Effects of side-chain swaps in a two-helix minibinder modelled against an actinobacterial ATP synthase epsilon chain

Target, ATP synthase epsilon chain from Actinomycetota (possibly one domain of it): MAGTLTVEVVTPEVALWRGPATSLKSRTSDGELMVLAQHTPLVGDVVPGVLVVVGPEGTTYIAVDGGYLQVSSDGEGGTRATVLASVAEVAASEEAAREALANLVAGDDTPLD

Starting design, a 63-residue minibinder: SEKRELARAIGKILILILAILYRFYILVYEEGGDEEDKRRFEEIHEGVDELIREYIEFVDELQ

Backbone model:
Amino acid sequence: MAGTLTVEVVTPEVALWRGPATSLKSRTSDGELMVLAQHTPLVGDVVPGVLVVVGPEGTTYIAVDGGYLQVSSDGEGGTRATVLASVAEVAASEEAAREALANLVAGDDTPLD
Amino acid sequence: SEKRELARAIGKILILILAILYRFYILVYEEGGDEEDKRRFEEIHEGVDELIREYIEFVDELQ
Repeated sequence: MAGTLTVEVVTPEVALWRGPATSLKSRTSDGELMVLAQHTPLVGDVVPGVLVVVGPEGTTYIAVDGGYLQVSSDGEGGTRATVLASVAEVAASEEAAREALANLVAGDDTPLD
Repeated sequence: SEKRELARAIGKILILILAILYRFYILVYEEGGDEEDKRRFEEIHEGVDELIREYIEFVDELQ
């Protein structure tokens, strides 16, 4: 592989998922963004949705209730993509992730709006 | 524990920092920032990346 991608999904107090990846797909306010190895540095928003991480052990789906994405160089010729989200849940399938997302949104008792 | 409460607080602050950095990124790259603005953004972006790396290390030690 001509470069590596490392993905990190972090909520306050826990790094929920970390590992090598082939790709990260994230929903942004401008549509879907796919991060691959050797992606240029950026900062993006993450709207409520499901992150899709493709890696050597298969595909991981992560429900997030919003957050931000930072893409940076790892200093070794690779790329690091880090998602910081207030609330997130790892799921085994796309369907499970969508159910988790619905529960995350519905279960928010905080009067932020 | 106090360390877990601190980790939770720092994590929330880092999310806010990224929210602000996202607005800075938009201002620089989508709204016509000049080369000096891009250099400043890149320096701050690298610093924020370093902060997040240190944070993850701290959180890992709490496990």

The epsilon chain is a small subunit of the rotary enzyme that makes ATP. Structures and binding outcomes alike are computed here, not measured; every verdict on affinity rests on a predicted interface.

The modelled site lies mostly on the target's strands. One greasy patch joins the target's Pro12, Tyr68, Leu84 and Ala85, and another centers on its Val43, beside Leu42 and Pro41. Between them runs a more polar stretch, Gln70 to Ser72, with Arg80 close by. Glu13, Val14 and Arg18 line a further edge.

The binder lays two helices across this surface. On helix 1, Ile15 and Leu18 cover the first patch, Leu21 and Tyr22 reach Val43, and Arg8 pairs with the target's Glu13. On helix 2, Phe41 also meets Val43, His45 hydrogen-bonds along the polar stretch, Asp49 forms a salt bridge with Arg80, and Val59 and Asp60 face Val14 and Arg18. Each design below is compared with the baseline, the best design so far.

The first design carries p.Ile15Asn, in helix 1. Predicted affinity stays about level, and the baseline is unchanged. Ile15 packs against the target's Pro12, Tyr68, Leu84 and Ala85; Asn15 keeps only Tyr68. The binder's Arg4, however, gains a salt bridge with the target's Glu13, and Leu14 now meets Leu84. These gains may offset the lost greasy contact.

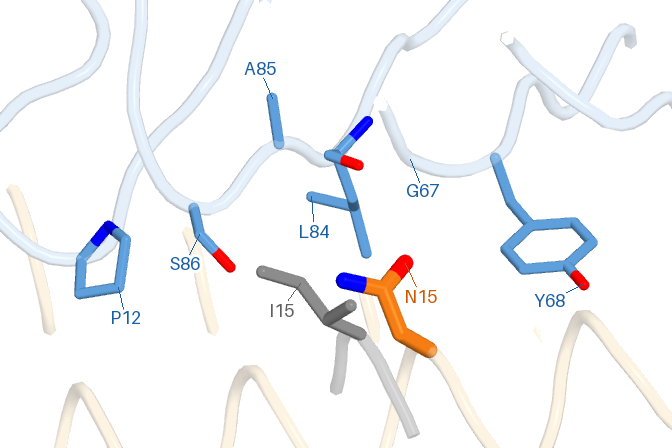
Close-up of p.Ile15Asn, with the old side chain gray, the new one orange, and target residues including Pro12, Tyr68, Leu84 and Ala85 blue. In every panel, a dashed line is a polar contact in that particular model; the text goes by what most predictions agree on, which may be fewer bonds.

Next comes p.Ala19Gln + p.Val59Thr, one swap in each helix. Predicted affinity falls sharply, so neither is kept. Gln19 still packs on the target's Tyr68, as Ala19 does. Val59 rests on the target's Glu13 and Val14, whereas Thr59 has only a marginal contact with Pro12. The more polar Thr may suit Val14 less well, but the pair leaves each swap's share unknown.

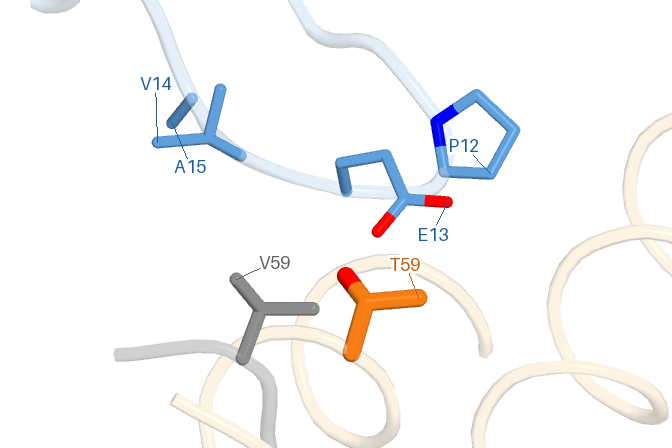
Close-up of p.Val59Thr beside the target's Pro12, Glu13, Val14 and Ala15.

The design with p.Glu42Tyr changes a helix 2 residue near the target's Pro41. Predicted affinity rises, and Tyr42 joins the baseline. Glu42 makes no lasting contact with the target; Tyr42 packs on Pro41. An aromatic ring is a good partner for proline, which probably accounts for the gain.

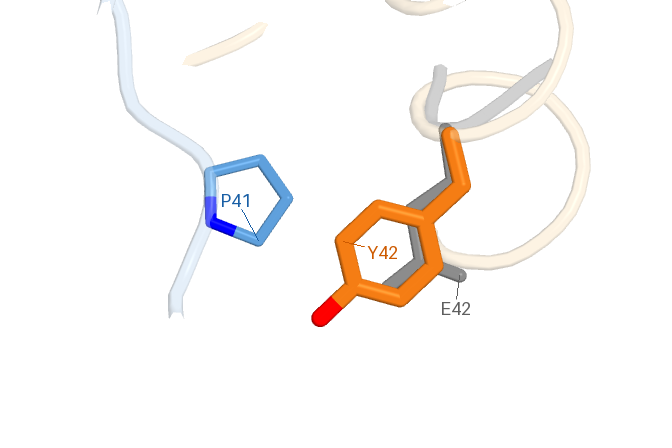
Close-up of p.Glu42Tyr beside the target's Pro41.

With p.Leu21Asp + p.Tyr42Arg, predicted affinity drops steeply, and the baseline stands. Asp21, in helix 1, still touches the target's Val43, but places a charge where Leu21 offers a greasy surface. Arg42 loses the contact with Pro41, and His45 loses its side-chain hydrogen bond to the backbone of Leu42. Charge against Val43 is a plausible cost, though the two swaps cannot be separated.

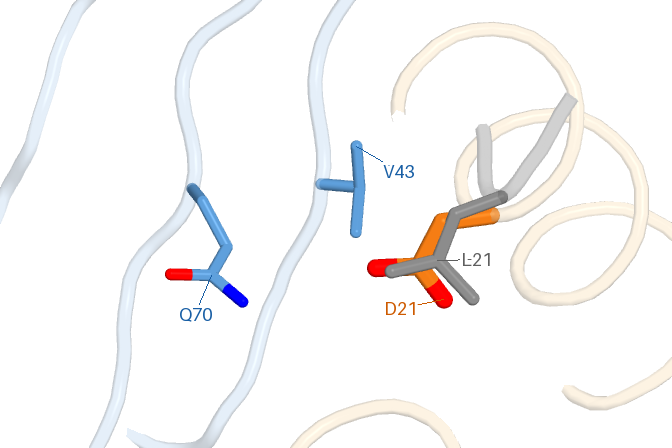
Close-up of p.Leu21Asp beside the target's Val43 and Gln70.

In p.Tyr22Ala, a large helix 1 side chain is cut back. There is a large fall in predicted affinity, and Tyr22 remains. Tyr22 touches the target's Val43, Gly44, Asp45 and Tyr68; Ala22 keeps all but Asp45. Elsewhere, Ala7, Lys12 and Ile15 lose contacts with Glu13 or Pro12, while Arg23 gains a hydrogen bond to Ser29. Lost bulk may contribute, but these contacts do not fully explain so large a drop.

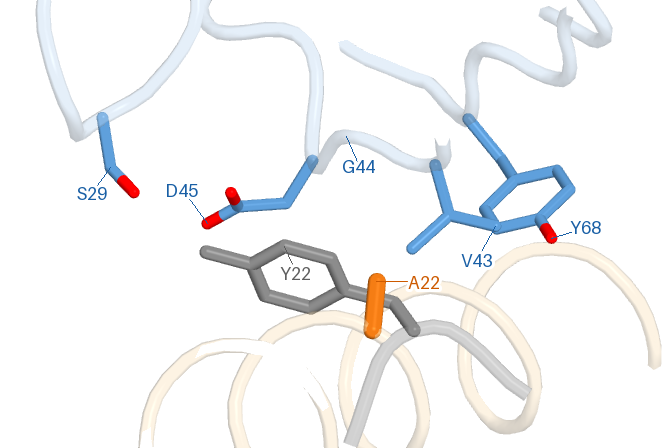
Close-up of p.Tyr22Ala beside the target's Ser29, Val43, Gly44, Asp45 and Tyr68.

The swap p.His45Pro falls within helix 2. Predicted affinity falls heavily, and the baseline keeps His45. That residue's side chain hydrogen-bonds to the backbones of the target's Leu42 and Val71, while its own backbone bonds to Gln70. Pro45 has no steady contact, and the whole binder shifts in the model. Proline disfavors helices and its side chain cannot hydrogen-bond, a likely reason for the damage.

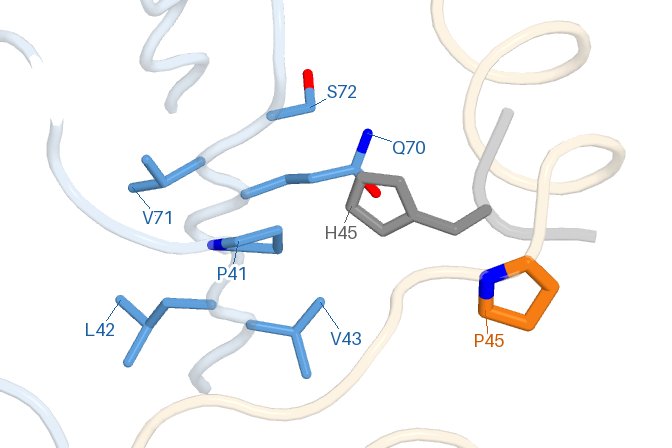
Close-up of p.His45Pro beside the target's Leu42, Val43, Gln70, Val71 and Ser72.

Another design tests p.Val59Asn near the end of helix 2. Its predicted affinity falls, and the swap is dropped. Val59's packing on the target's Glu13 and Val14 gives way to a marginal touch on Pro12. Nearby, the Tyr55 side chain moves its hydrogen bond from the backbone of Glu13 to that of Pro12. Asn is polar and probably a poorer match for Val14.

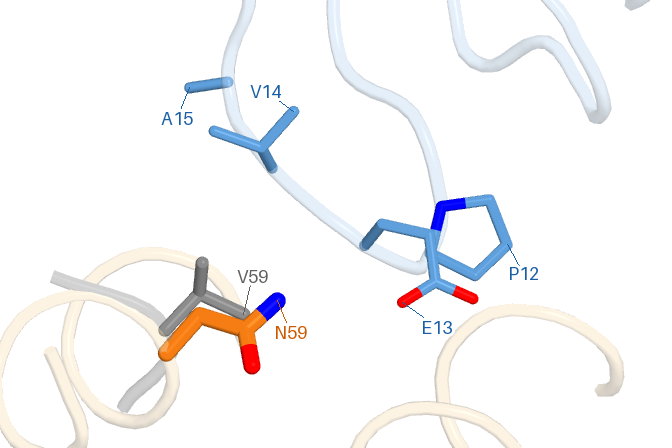
Close-up of p.Val59Asn beside the target's Pro12, Glu13, Val14 and Ala15.

Position 53, also in helix 2, takes p.Arg53Leu. The result is a fall in predicted affinity, leaving the baseline as it was. Arg53 packs on the target's Arg80 despite their like charges. Leu53 removes that repulsion and still packs there, while Tyr55 and Ile56 gain contacts with Pro12 and Glu8. Small losses appear at Ala7, Lys12 and Ile15, but the contacts give no clear reason for the result.

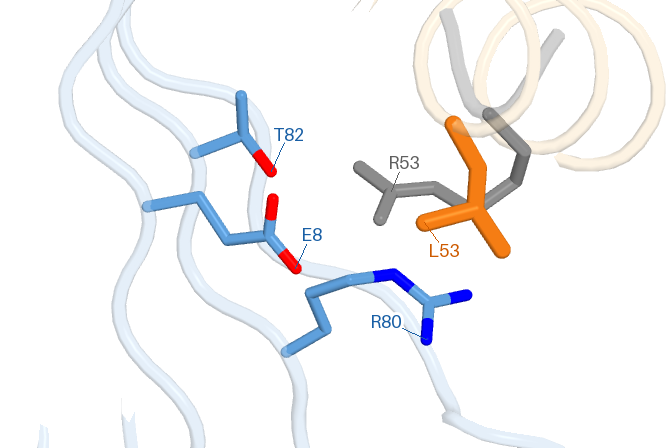
Close-up of p.Arg53Leu beside the target's Glu8, Arg80 and Thr82.

Two residues facing the target's Val43 change together in p.Leu21Ala + p.Phe41Met, one from each helix. Predicted affinity falls, and both originals stay. Leu21 and Phe41 each pack on Val43, but Ala21 and Met41 only graze it. Leu18 moves onto Val43, while Tyr42 loses Pro41. Weaker coverage of this patch is a reasonable explanation, with the blame shared between the swaps.

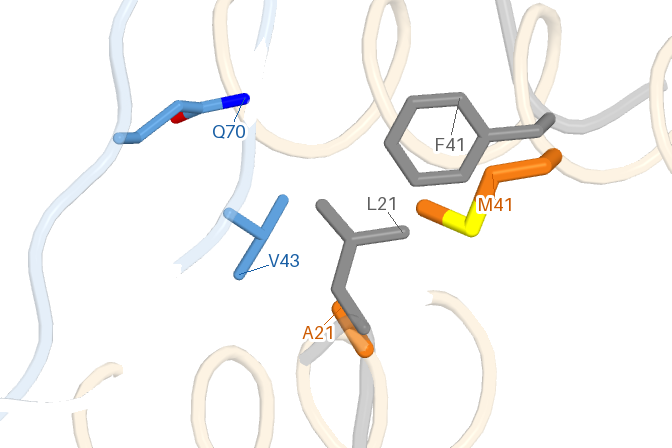
Close-up of p.Leu21Ala + p.Phe41Met beside the target's Val43 and Gln70.

Near the start of helix 1, p.Ala7Ser makes a small side chain polar. Predicted affinity barely moves, and the baseline retains Ala7. Ala7 packs on the target's Glu13; Ser7 instead packs on Pro12 and hydrogen-bonds to its backbone. Lys12 and Ile15 both let go of Pro12, so the new bond is probably balanced by losses nearby.

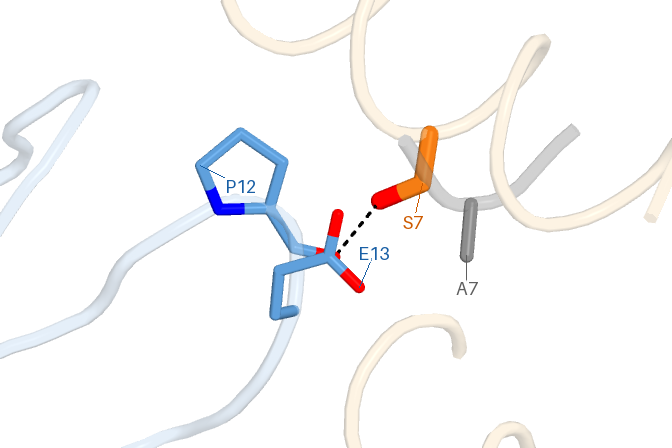
Close-up of p.Ala7Ser beside the target's Pro12 and Glu13.

The pair p.Leu18Pro + p.Phe41Leu alters the middle of helix 1 and the Val43 contact on helix 2. Predicted affinity falls sharply, and neither swap is adopted. In the baseline, Leu18 packs on the target's Tyr68, Gln70 and Leu84. The variant has no reliable predicted placement, so its new contacts cannot be read. Proline within a helix is a likely source of trouble, but Phe41Leu is not tested apart from it.

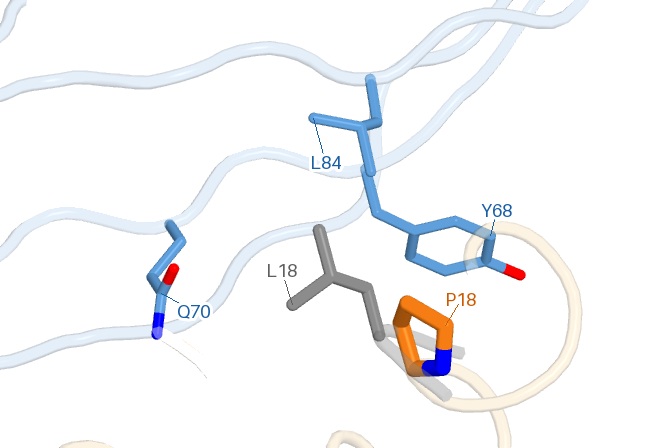
Close-up of p.Leu18Pro, laid onto the earlier design's pose, beside the target's Tyr68, Gln70 and Leu84.

A larger side chain enters helix 1 in p.Ile15Trp + p.Tyr42Arg. Predicted affinity again falls far, and the baseline holds. Trp15 keeps every contact of Ile15, with the target's Pro12, Tyr68, Leu84, Ala85 and Ser86, and adds a hydrogen bond to the backbone of Leu84. Arg42, by contrast, loses Pro41, and Phe41 comes away from Val43. Losing the aromatic ring at 42 may matter, but Trp15's bulk cannot be cleared.

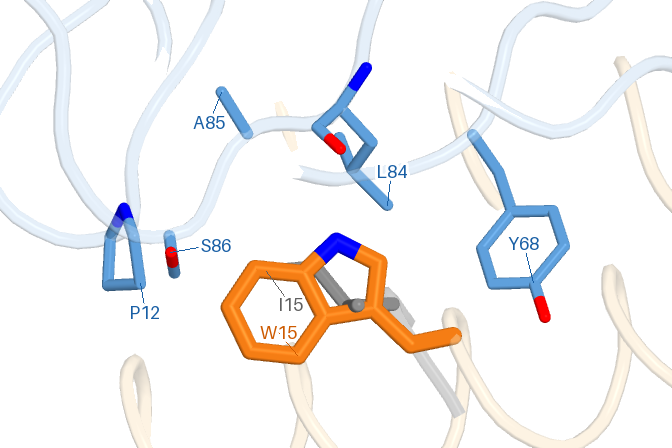
Close-up of p.Ile15Trp beside the target's Pro12, Tyr68, Leu84, Ala85 and Ser86.

The design p.Ala7Ser + p.Val48Asp revisits position 7 and changes a helix 2 residue that only brushes the target's Gln70. Predicted affinity collapses, and both swaps are left out. No trustworthy pose emerges, so contacts offer no explanation. Since Ala7Ser alone is nearly neutral, suspicion falls on Val48Asp or on the combination; a charge replacing a greasy side chain may be poorly tolerated here.

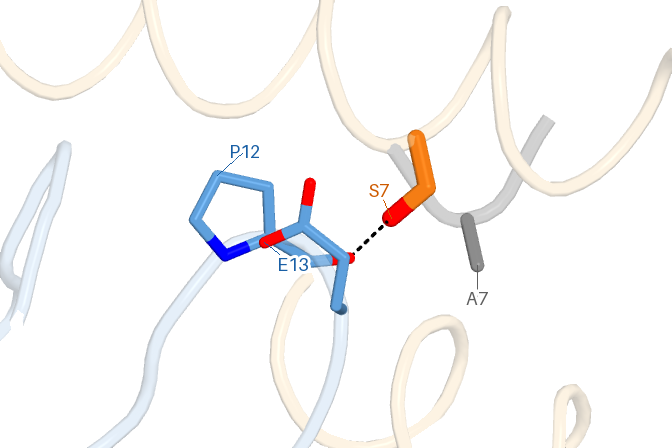
Close-up of p.Ala7Ser beside the target's Pro12 and Glu13.

Helix 1 takes two changes in p.Gly11Ile + p.Ile15Thr. They bring a steep fall in predicted affinity, and the baseline persists. Gly11 hardly meets the target's Pro12, while Ile11 packs on Val10, Thr11 and Pro12. Thr15 keeps Tyr68 but loses the rest of Ile15's patch. As Ile15Asn suffers a similar loss without a drop, the added bulk at 11 is suspect, though not isolated.

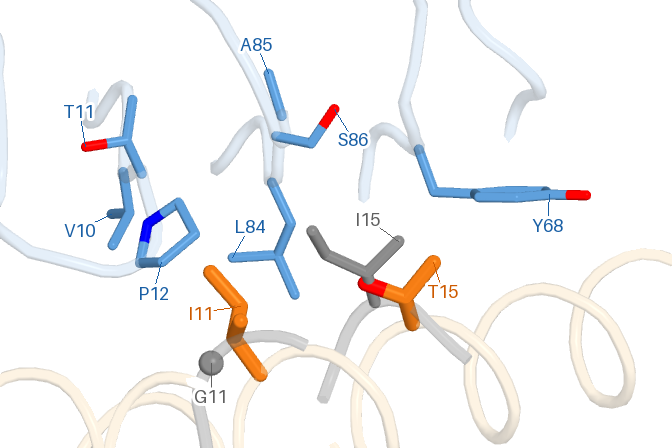
Close-up of p.Gly11Ile + p.Ile15Thr beside the target's Val10, Pro12, Tyr68, Leu84 and Ala85.

Both swaps in p.His45Asn + p.Val59Leu lie in helix 2. Predicted affinity rises, and the new baseline carries both, along with Tyr42. Asn45 keeps the backbone hydrogen bond to the target's Gln70 and adds a side-chain bond to it; it still bonds to the backbone of Val71 but gives up Leu42's. Leu59 keeps Val59's packing on Glu13 and Val14, and Phe41 spreads onto Pro41 and Leu42. Asn's fit to the polar Gln70 may help, but credit cannot be divided.

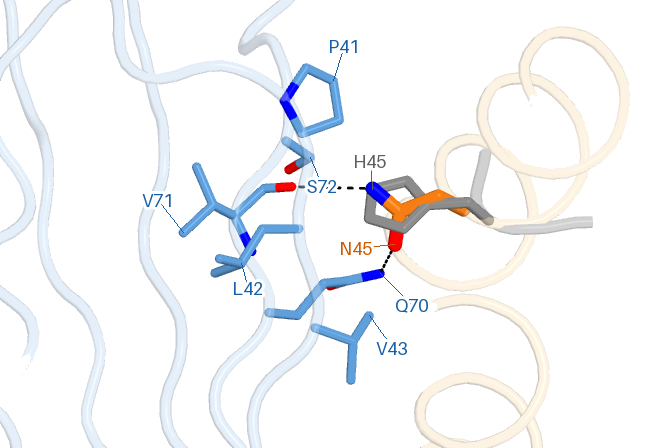
Close-up of p.His45Asn beside the target's Leu42, Val43, Gln70, Val71 and Ser72.

Position 22 returns with p.Tyr22Ser. This time predicted affinity is essentially unchanged, and the baseline keeps Tyr22. In this baseline Tyr22 also hydrogen-bonds to the target's Asp45. Ser22 loses Asp45 entirely but still meets Val43, Gly44 and Tyr68, while Leu18 gains Val43. That gain may compensate. Why Ala22 fares so much worse in the earlier baseline remains unclear.

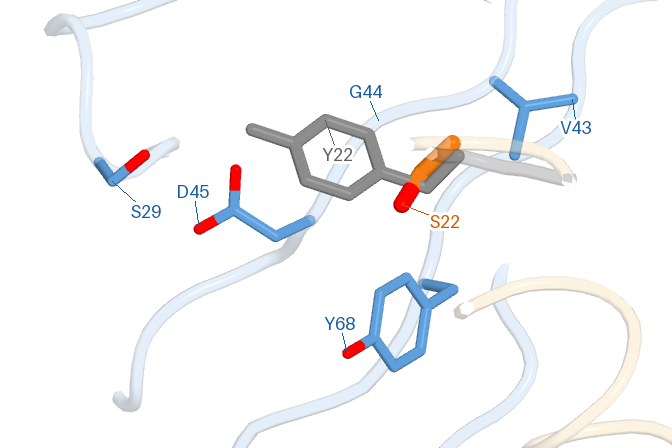
Close-up of p.Tyr22Ser beside the target's Ser29, Val43, Gly44, Asp45 and Tyr68.

Two helix 1 side chains shrink in p.Ile15Ala + p.Tyr22Ser. Predicted affinity holds about steady, so the baseline does not change. Ala15 keeps only the target's Tyr68, and Ser22 only Val43 and Gly44. In return, Arg4 gains a salt bridge with Glu13, and Leu18 reaches Val43. The new charge pairing may make up for lost packing, much as with Asn15.

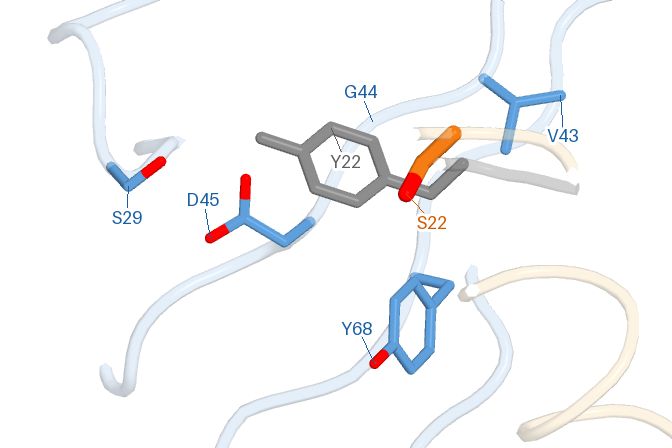
Close-up of p.Tyr22Ser, from the design that also carries p.Ile15Ala, beside the target's Val43, Gly44, Asp45 and Tyr68.

The single swap p.Phe41His isolates a change at position 41 in helix 2. Predicted affinity falls, and Phe41 stays. Phe41 packs on the target's Pro41, Leu42 and Val43; His41 barely reaches Val43. Histidine is aromatic too, but smaller and more polar, which probably suits this greasy patch less.

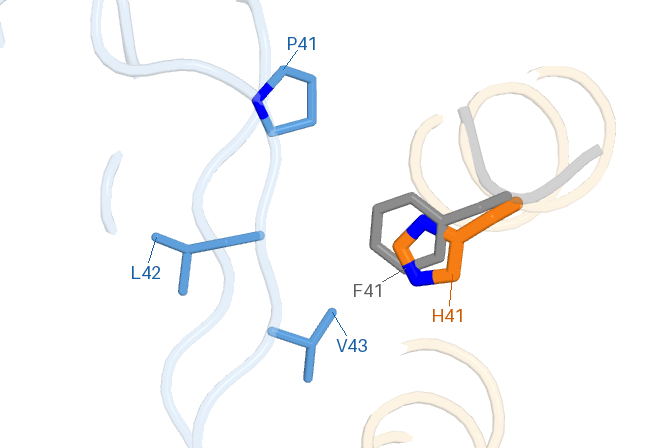
Close-up of p.Phe41His beside the target's Pro41, Leu42 and Val43.

In p.Tyr22Ser + p.Gln63Asn, the second swap sits in the loop after helix 2. Predicted affinity shows no real change, and the baseline stands. Ser22 again loses the target's Asp45 while Leu18 gains Val43. Gln63 has no steady contact, whereas Asn63's side chain hydrogen-bonds to the backbone of Glu13. That extra bond brings no visible benefit, perhaps because it lies at the edge of the interface.

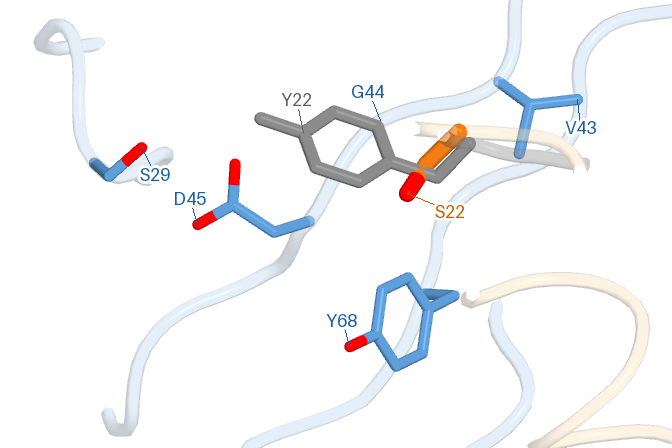
Close-up of p.Tyr22Ser, from the design that also carries p.Gln63Asn, beside the target's Val43, Gly44, Asp45 and Tyr68.

The best design overall is therefore the start with p.Glu42Tyr + p.His45Asn + p.Val59Leu. Its predicted affinity is far above that of the starting design, and its modelled interface is confident.

Final design: SEKRELARAIGKILILILAILYRFYILVYEEGGDEEDKRRFYEINEGVDELIREYIEFLDELQ

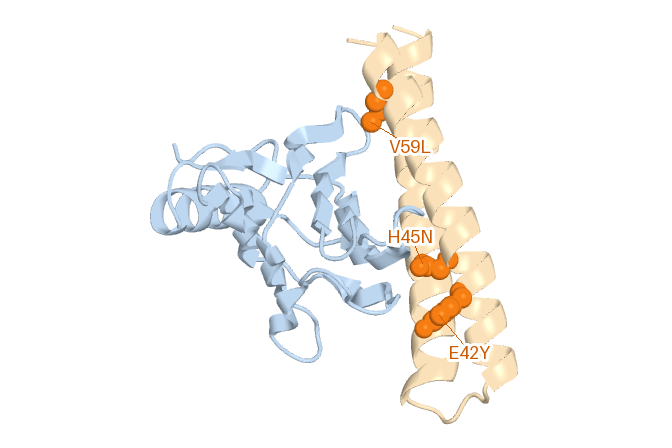
The whole final complex, with the target pale blue, the binder pale orange, and the side chains that differ from the start as orange spheres.

What this target wants from a binder, as far as the predictions go, is greasy and aromatic cover at one end of helix 2. Position 41 favors Phe against the target's Pro41, Leu42 and Val43; His is worse there, and Met and Leu appear only in losing pairs. Position 42 favors Tyr on Pro41 over Glu, and both designs with Arg there do badly, though each carries a second swap. Leu21 also covers Val43, and its replacements by Asp and Ala fail only in company.

Along the polar stretch, position 45 favors a side chain that can hydrogen-bond near Gln70 and Val71. Asn appears in a winning pair, while Pro is strongly disfavored. At position 59, Val and Leu pack on Glu13 and Val14; Asn is worse alone, and Thr belongs to a failing pair. Arg53 is better kept than changed to Leu, for reasons the contacts leave open.

Helix 1 is more forgiving in places. Position 15 tolerates Asn, and also Ala alongside Ser22, perhaps because Arg4 can then pair with Glu13. Ser at position 7 is neutral. Position 22 accepts Ser in the later baseline, but Ala is costly in the earlier one, so Tyr is the cautious choice.

The predictions advise against proline inside either helix, with the doubt that Leu18Pro is tested only in a pair. They also counsel caution with charge at 21 or 48 and with bulk at 11, where paired swaps leave the cause unsettled.